# Mutating a nanobody against a Parcubacteria mRNA interferase

A tyrosine on one strand of the target, an mRNA interferase from the Parcubacteria group, met all three binding loops (CDRs) of the starting nanobody. Every structure described here was computed, and the binding outcomes were judged from those models rather than measured.

Target sequence: MYIPDQGDIIYFNFSPSVGREQKGVRPAMVISRDIFNQSSGLAVVCPITSKQKNYPFEVLVEADQIYGFALIDQARAIDYNAREFKFISRAGAALIEEIKAKFISIVS

Starting nanobody: DVQLVESGGGSVQAGGSLRLSCAASGRTIFLPVMAWFRQAPGKEREFVVAINRVFDTTSYADSVKGRFTISVDNAKDTVYLQMNSLKPEDTAVYYCAADLSDSRYSKDYAYWGLGTQVTVSS

Predicted starting complex, target first:
Amino acid sequence: MYIPDQGDIIYFNFSPSVGREQKGVRPAMVISRDIFNQSSGLAVVCPITSKQKNYPFEVLVEADQIYGFALIDQARAIDYNAREFKFISRAGAALIEEIKAKFISIVS
Amino acid sequence: DVQLVESGGGSVQAGGSLRLSCAASGRTIFLPVMAWFRQAPGKEREFVVAINRVFDTTSYADSVKGRFTISVDNAKDTVYLQMNSLKPEDTAVYYCAADLSDSRYSKDYAYWGLGTQVTVSS
Repeated sequence: MYIPDQGDIIYFNFSPSVGREQKGVRPAMVISRDIFNQSSGLAVVCPITSKQKNYPFEVLVEADQIYGFALIDQARAIDYNAREFKFISRAGAALIEEIKAKFISIVS
Repeated sequence: DVQLVESGGGSVQAGGSLRLSCAASGRTIFLPVMAWFRQAPGKEREFVVAINRVFDTTSYADSVKGRFTISVDNAKDTVYLQMNSLKPEDTAVYYCAADLSDSRYSKDYAYWGLGTQVTVSS
């Protein structure tokens, strides 16, 4: 019984997606806390892409063997019980804080 | 950084077989998707096959389905493309590609090999 926790990197199928949303099976960083995730059955995640776009809301992710760019402006809630996903790695504390700060800047 | 090196290309007659290899080396990074694309002279690079190693899924272009088989040796970080019943239309430079996510579009792949020539004569 795995509950996504803030800082987890999961491999998740984002399809179907629309417009500029990232699609396909790809890594994503969990930014919502485990207490919210457990109570809601949802997790808020940022998709990770291999291509740098040089956006102010993109964050370099280097965690274990993961190398890519989290797209903070594409954060979305997912139902982690309704779709297949796999845990890949955990981000370090500094990376988690950077992503949180950028997410807060979008909404504050 | 990551290097993808293709090998196994060459010339064969129609109906023949070839086996391509793509070995990844250099920095160890998570690249769950490996794919083959091909490009004939004067044409755009086209999708051949991809394998997603996390979910153990494969996707083939219709033009190669049933004739080409992708496989992987995770210990050697190497993928193989077995090409049987080759046709002159299979003549192209074959490129290995890798990425975090699967796609049938070449622009979505971050890591590429330099390619290996396959020539099928009638």

Numbering runs sequentially along each chain and follows no antibody scheme. Initially, binder CDR1 lay against target Y11, Q65, I66 and I88, and CDR2 covered Y11, V25, E84 and K86. CDR3 reached Y11, R26, P27 and the stretch from I48 to K51. A script chose the mutations, and each variant was built from and compared with the incumbent, the best design up to that point.

## 1. R27S and I29V

The R27S/I29V variant was predicted to bind more weakly than the incumbent. In CDR1, R27 had grazed target E62 and Y67, whereas serine made no steady contact. V29 packed against target Y67, which isoleucine had only brushed, but binder L100 lost its contact with target T49. The two mutations' effects could not be separated.

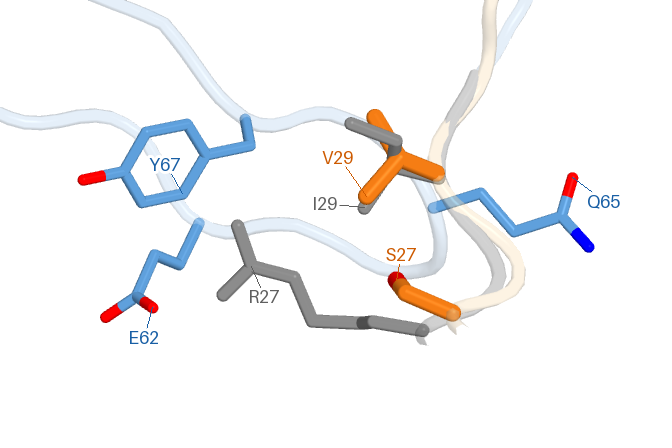
Binder mutations R27S and I29V near target E62, Q65 and Y67, with old side chains gray, new ones orange and target residues blue. Here and below, any dashes link polar atoms that lie close in one sampled model; the text goes by what most predictions agree on, which may be fewer bonds.

## 2. S101E

Modelling S101E suggested essentially unchanged binding. In CDR3, glutamate replaced the serine's hydrogen bond to target R26 with a salt bridge and still packed against it, while binder V54 lost its backbone hydrogen bond to target K86. Exposed charge pairs often gain little because both partners must shed water, which may have applied here. The starting design remained the incumbent.

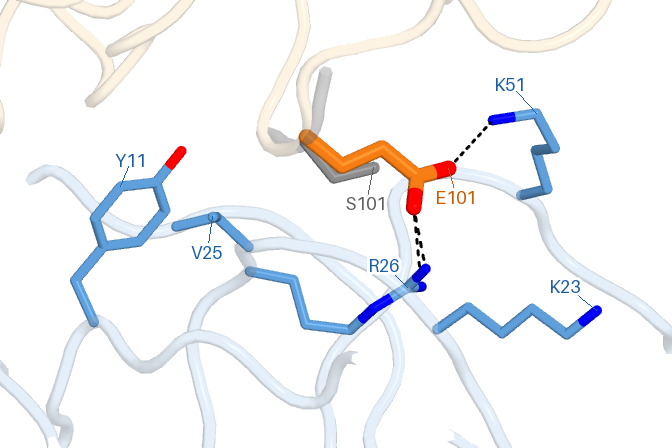
Binder mutation S101E with target R26 and nearby Y11, K23, V25 and K51.

## 3. R27D, I29L and D99K

The predicted interaction suffered greatly with R27D, I29L and D99K. The original CDR1 residues had made only glancing contacts, while D99 in CDR3 had hydrogen-bonded to target S50. The variant could not be placed reliably, so its contacts were unknown. Two charges were reversed, one near target E62 and one beside S50 and K51, and repulsion at either was a possible cause.

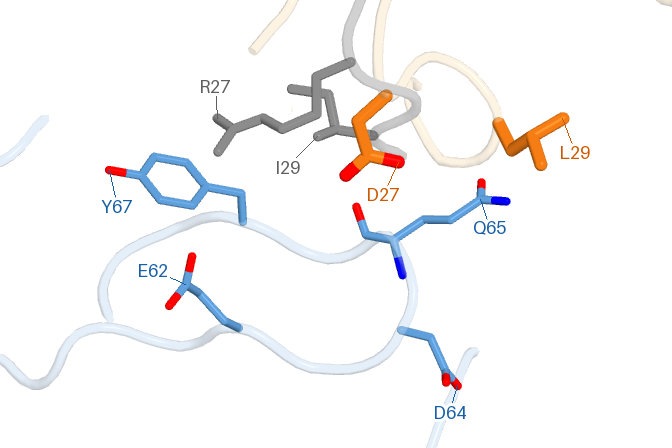
Binder mutations R27D and I29L, laid onto the earlier design's pose, near target E62, D64, Q65 and Y67.

## 4. F30L and V54I

The F30L/V54I variant showed poorer computed binding. The ring of F30 in CDR1 had packed against target Y11, Q65, I66 and I88. Leucine retained only the packing and backbone hydrogen bond with Q65. In CDR2, I54 kept the valine's contacts and also reached target I88, so the lost ring seemed the likelier liability.

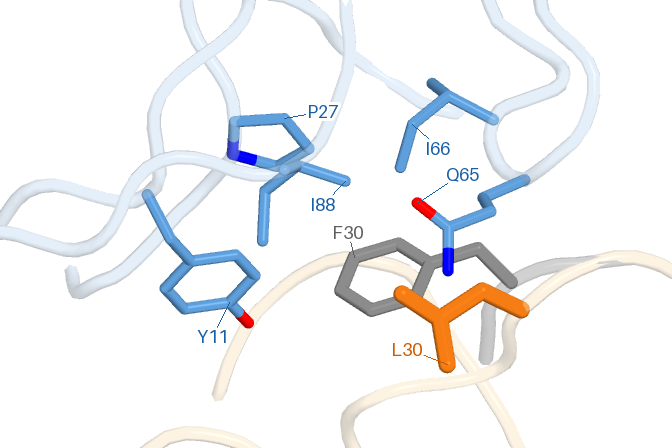
Binder mutation F30L among target Y11, P27, Q65, I66 and I88.

## 5. F30I

With F30I alone, binding was predicted to be far weaker. Isoleucine held on to target Q65 but no longer reached Y11, I66 or I88. Binder R27 settled against target Y67, but hydrogen bonds from binder N52 to target Y11 and from the binder Y109 backbone to target K51 disappeared. Hydrophobicity alone was apparently insufficient: this patch seemed to need the reach and flat face of a ring.

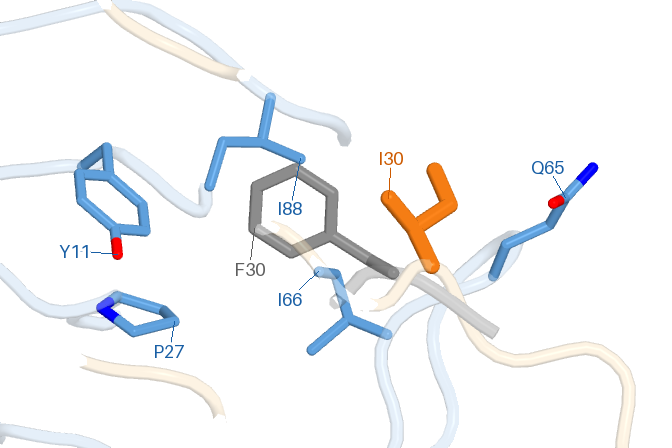
Binder mutation F30I with target Y11, P27, Q65, I66 and I88.

## 6. D99L, K107A and Y109E

Evaluation of D99L, K107A and Y109E pointed to much poorer predicted binding. These CDR3 positions had faced one target loop: D99 hydrogen-bonded to S50, the Y109 backbone bonded to K51, and K107 skimmed K51. No trustworthy pose emerged. A leucine side chain cannot hydrogen-bond, but the loss could not be assigned to any one mutation.

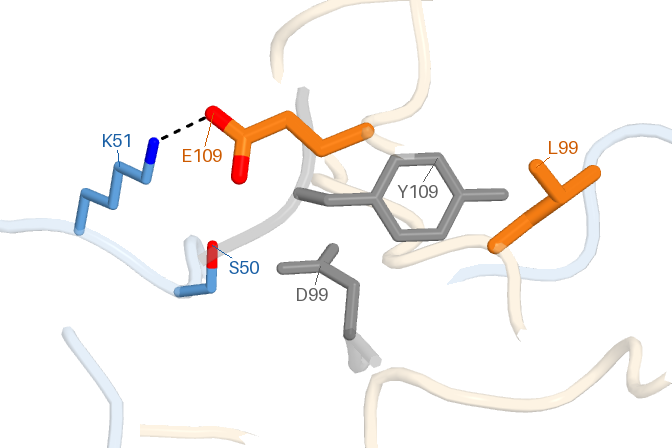
Binder mutations D99L and Y109E beside target S50 and K51.

## 7. F55K and A110W

The modelled interaction deteriorated sharply with F55K and A110W. F55 in CDR2 had rested on target Y11, V25, E84 and K86, and A110 in CDR3 had sat at the fringe of S50 and K51. The variant's placement was too uncertain to read. Lysine may have been a poor substitute for a ring beside target K86, or the bulky tryptophan may have crowded CDR3.

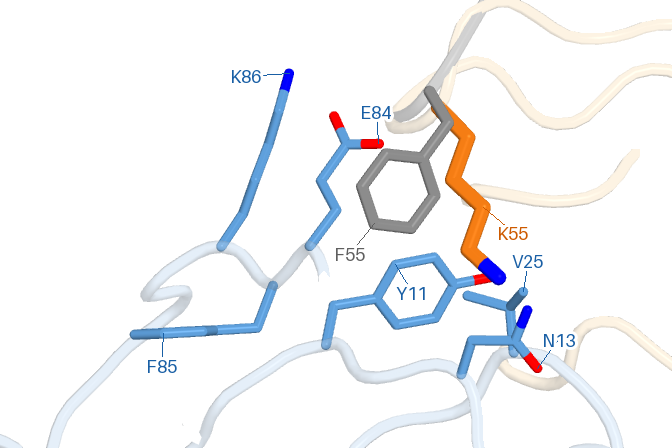
Binder mutation F55K, laid onto the earlier design's pose, near target Y11, V25, E84 and K86.

## 8. D99S

The D99S variant showed much poorer predicted binding. Serine preserved the hydrogen bond to target S50, and binder L100 and A110 even gained contacts there, although the Y109 backbone lost its bond to target K51. These changes did not explain so large a drop. The aspartate's charge or its support of the CDR3 conformation may have mattered, consistent with the variants carrying lysine or leucine here.

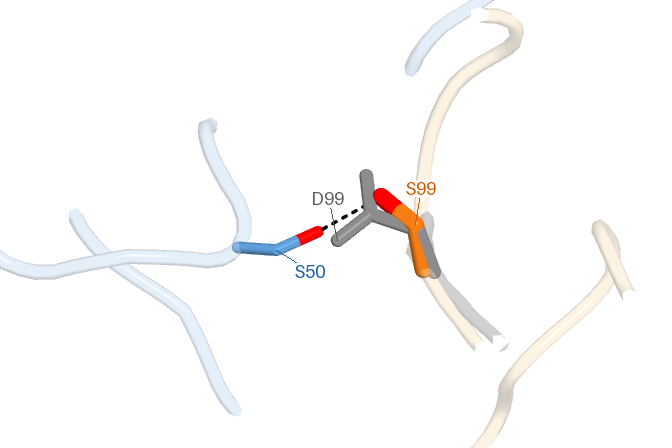
Binder mutation D99S next to target S50.

## 9. N52G, F55L and L100Y

Binding of the N52G/F55L/L100Y variant was computed to be far weaker than the incumbent's. In CDR2, glycine gave up the asparagine's hydrogen bond and packing with target Y11, while L55 kept V25 but lost Y11, E84 and K86. In CDR3, Y100 gained a hydrogen bond to the target Y67 backbone but lost I48. Stripping side chains away from Y11 plausibly outweighed the new bond, though no mutation was tested alone.

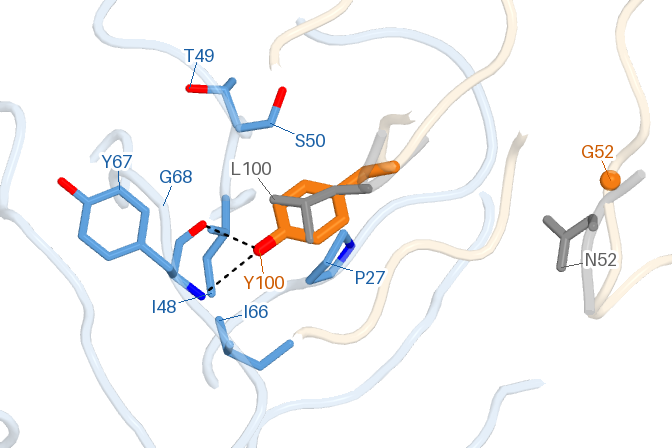
Binder mutations L100Y and N52G, with target residues including P27, I48, T49, S50 and Y67.

## 10. I29F and S101A

The model of I29F with S101A suggested poorer binding. F29 packed against target Q65 and Y67, which isoleucine had scarcely reached. A101 still touched target R26 but, lacking a hydroxyl, no longer hydrogen-bonded to it. Binder N52 also lost its bond to target Y11, and L100 its packing on T49. The added CDR1 surface apparently did not compensate, and the starting design stayed in place.

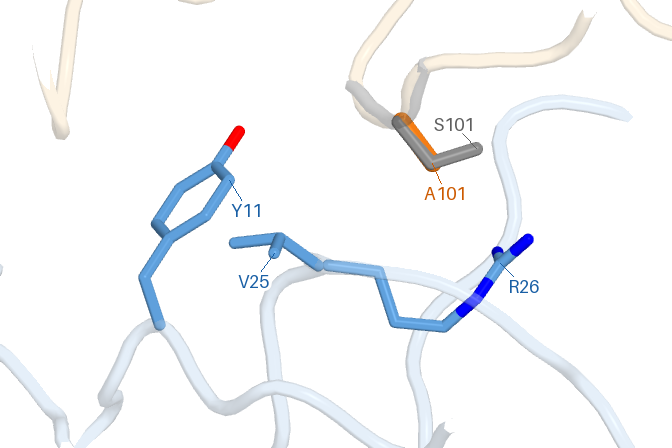
Binder mutation S101A with target Y11, V25 and R26.

## 11. S101E and D102F

The predicted interaction benefited from S101E with D102F. E101 again formed a salt bridge with target R26, and binder V54 again lost its backbone bond to K86. D102 had hardly touched target G24 and V25, whereas phenylalanine packed against Q22. Binder T57 in CDR2 also gained packing and a backbone hydrogen bond with Q22.

Because S101E alone had been neutral, the gain pointed to D102F, at least alongside E101. The ring seemed to extend the interface onto the target helix bearing Q22. This variant became the incumbent.

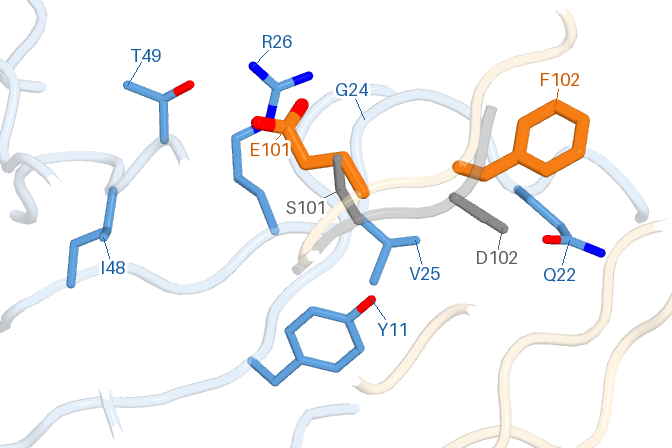
Binder mutations S101E and D102F, with target residues including Q22, G24, V25 and R26.

## 12. F30I

On the new incumbent, the F30I variant showed far poorer modelled binding. Isoleucine again kept target Q65 while losing Y11, I66 and I88, and binder T57 lost its backbone bond to Q22. The CDR3 mutations had evidently not made the CDR1 ring dispensable.

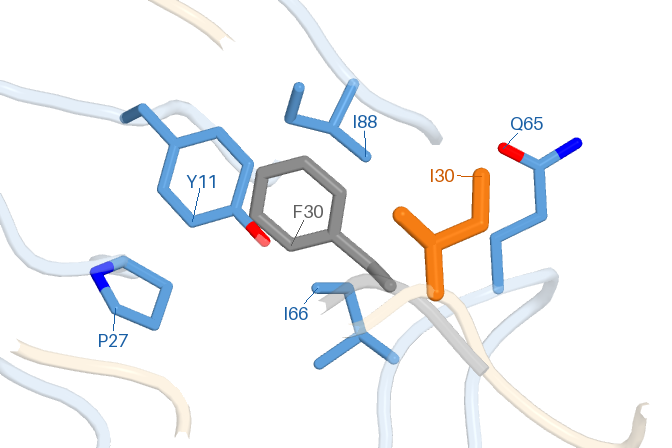
Binder mutation F30I amid target Y11, P27, Q65, I66 and I88.

## 13. F30I and N52L

The F30I/N52L variant was expected to bind far more weakly. I30 lost the ring's contacts and now only grazed target Q65, while L52 packed against Y11 without the asparagine's hydrogen bond. Binder V54 and F102 gained contacts with target I88 and V25, respectively, but F55 left V25 and T57 left Q22. Since F30I was already very costly alone, the effect of N52L remained unclear.

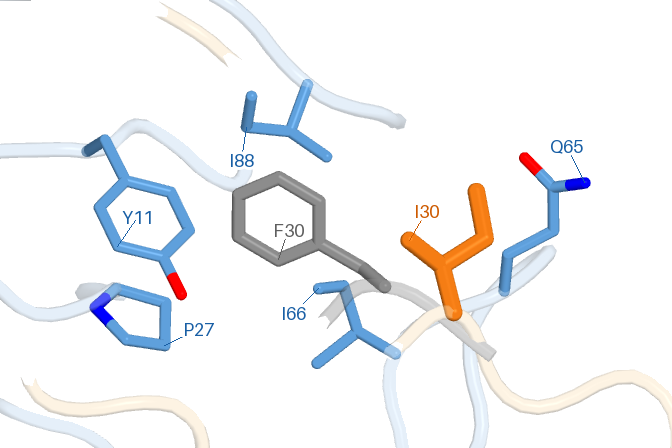
Binder mutation F30I near target Y11, P27, Q65, I66 and I88.

## 14. F30G, F102S and Y109F

Modelling F30G, F102S and Y109F indicated much poorer binding. G30 and S102 made no steady target contact, abandoning the Y11/I66/I88 patch and Q22, respectively. Position 109 remained marginal to target K51 with either ring. Binder R27 gained packing on target Y67, but I29 lost it and L100 lost I48. Removing both packed phenylalanines was the most plausible cause.

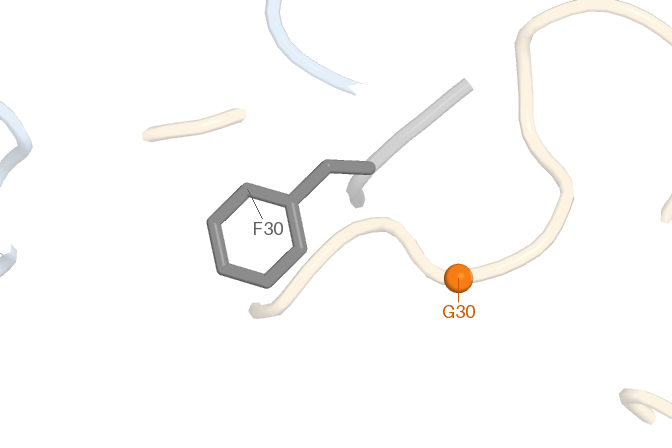
Binder mutation F30G, with the old binder laid onto the new pose and no target residue close enough to be drawn.

## 15. I29D and F102D

The computed interaction suffered badly with I29D and F102D. D29 touched target Q65 in place of Y67, and CDR1 lost both the R27 salt bridge to target E62 and the F30 backbone bond to Q65. D102 moved from target Q22 to V25, where it packed and paired backbones. Binder T57 lost its bond to Q22, while V54 regained its bond to K86. Reverting position 102 probably gave back the earlier gain, and an aspartate near the acidic target E62 and D64 may have added to the cost.

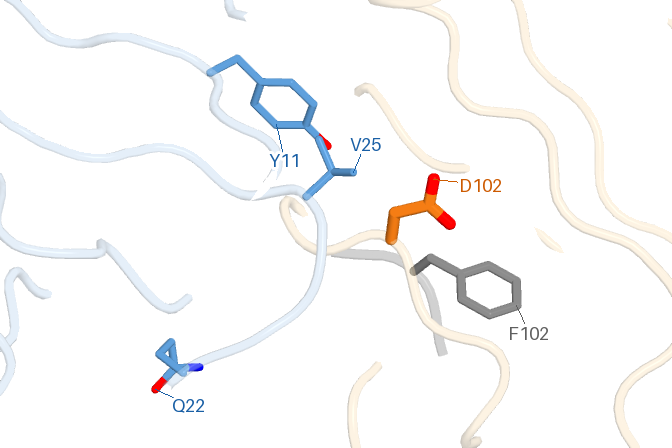
Binder mutation F102D with target Y11, Q22 and V25.

## 16. T28Y

The T28Y variant showed better predicted binding. In the incumbent, this CDR1 threonine had only brushed target Q65. Tyrosine packed along E62, Q65, I66 and Y67 and hydrogen-bonded to E62. Binder I29 shifted from target Y67 to Q65, adding a backbone hydrogen bond, and D108 gained packing on K51, although R27 lost its salt bridge to E62. A broad ring with a polar tip appeared to suit this partly polar surface, and the variant became the incumbent.

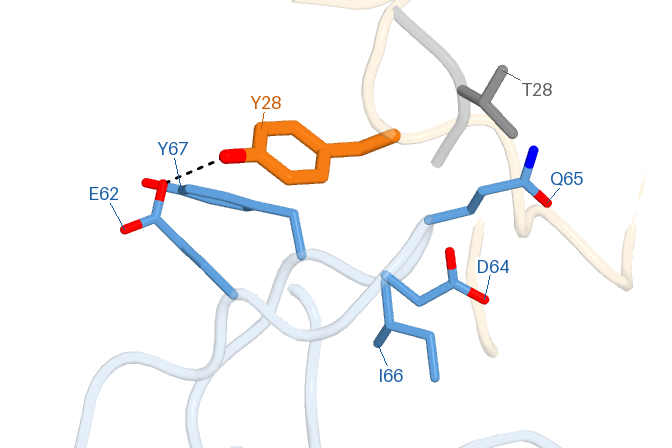
Binder mutation T28Y along target E62, D64, Q65, I66 and Y67, with the old binder laid onto the new pose.

## 17. R27K, N52D and S106D

With R27K, N52D and S106D, binding was predicted to be stronger than in the incumbent. In CDR2, D52 kept the hydrogen bond to target Y11 and added packing against it. K27, like arginine, only skimmed target D64 and Q65, and position 106 in CDR3 had no steady contact before or after. Binder L100 lost its backbone bond to Y11, and D108 its packing on K51.

A carboxylate may accept the tyrosine's hydroxyl hydrogen better than an amide does, but the contacts explained little and no mutation was isolated. All three were carried forward.

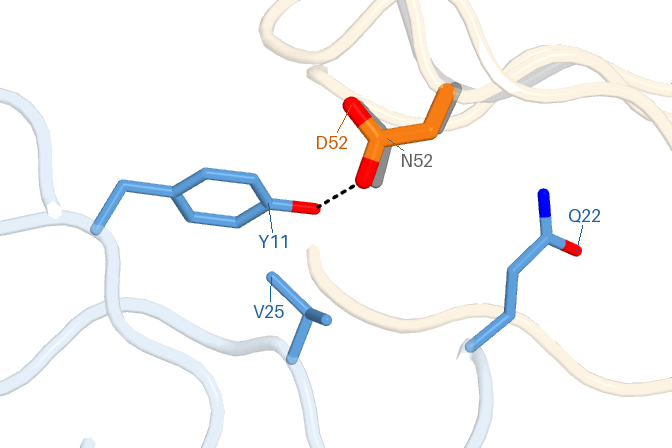
Binder mutation N52D with target Y11, Q22 and V25.

## The best design

The last variant was the best overall. It carried R27K, T28Y, N52D, S101E, D102F and S106D, had a confidently modelled interface, and was predicted to bind far better than the starting nanobody.

Final nanobody: DVQLVESGGGSVQAGGSLRLSCAASGKYIFLPVMAWFRQAPGKEREFVVAIDRVFDTTSYADSVKGRFTISVDNAKDTVYLQMNSLKPEDTAVYYCAADLEFSRYDKDYAYWGLGTQVTVSS

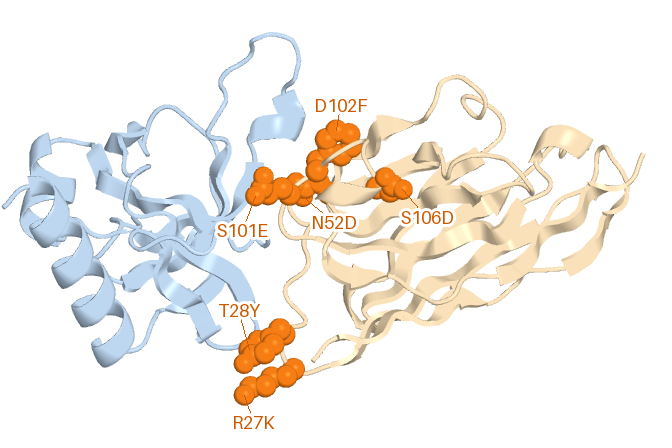
The final complex, with the target pale blue, the binder pale orange and side chains that differ from the start as orange spheres.

## What the predictions favored

The predictions favored aromatic side chains spread across the site. Binder F30 covered target Y11, P27, I66 and I88, Y28 lay along the stretch from E62 to Y67, and F102 reached Q22 together with T57. F55 covered target Y11, V25 and E84 to K86, although it was only ever changed in combination.

Among polar residues, the models favored a hydrogen-bonding side chain at binder position 52 facing target Y11, and aspartate at 99 beside target S50. Serine and glutamate at 101 served about equally against target R26. Next to them, binder L100 supplied nonpolar packing on target P27 and I48 to S50.

The clearest changes to avoid were replacing the F30 ring with an aliphatic side chain and replacing D99, even with a serine that kept its hydrogen bond. Variants that removed the rings at 55 or 102, or put acidic residues at 27 or 29, were also predicted to bind much worse, though each carried other mutations.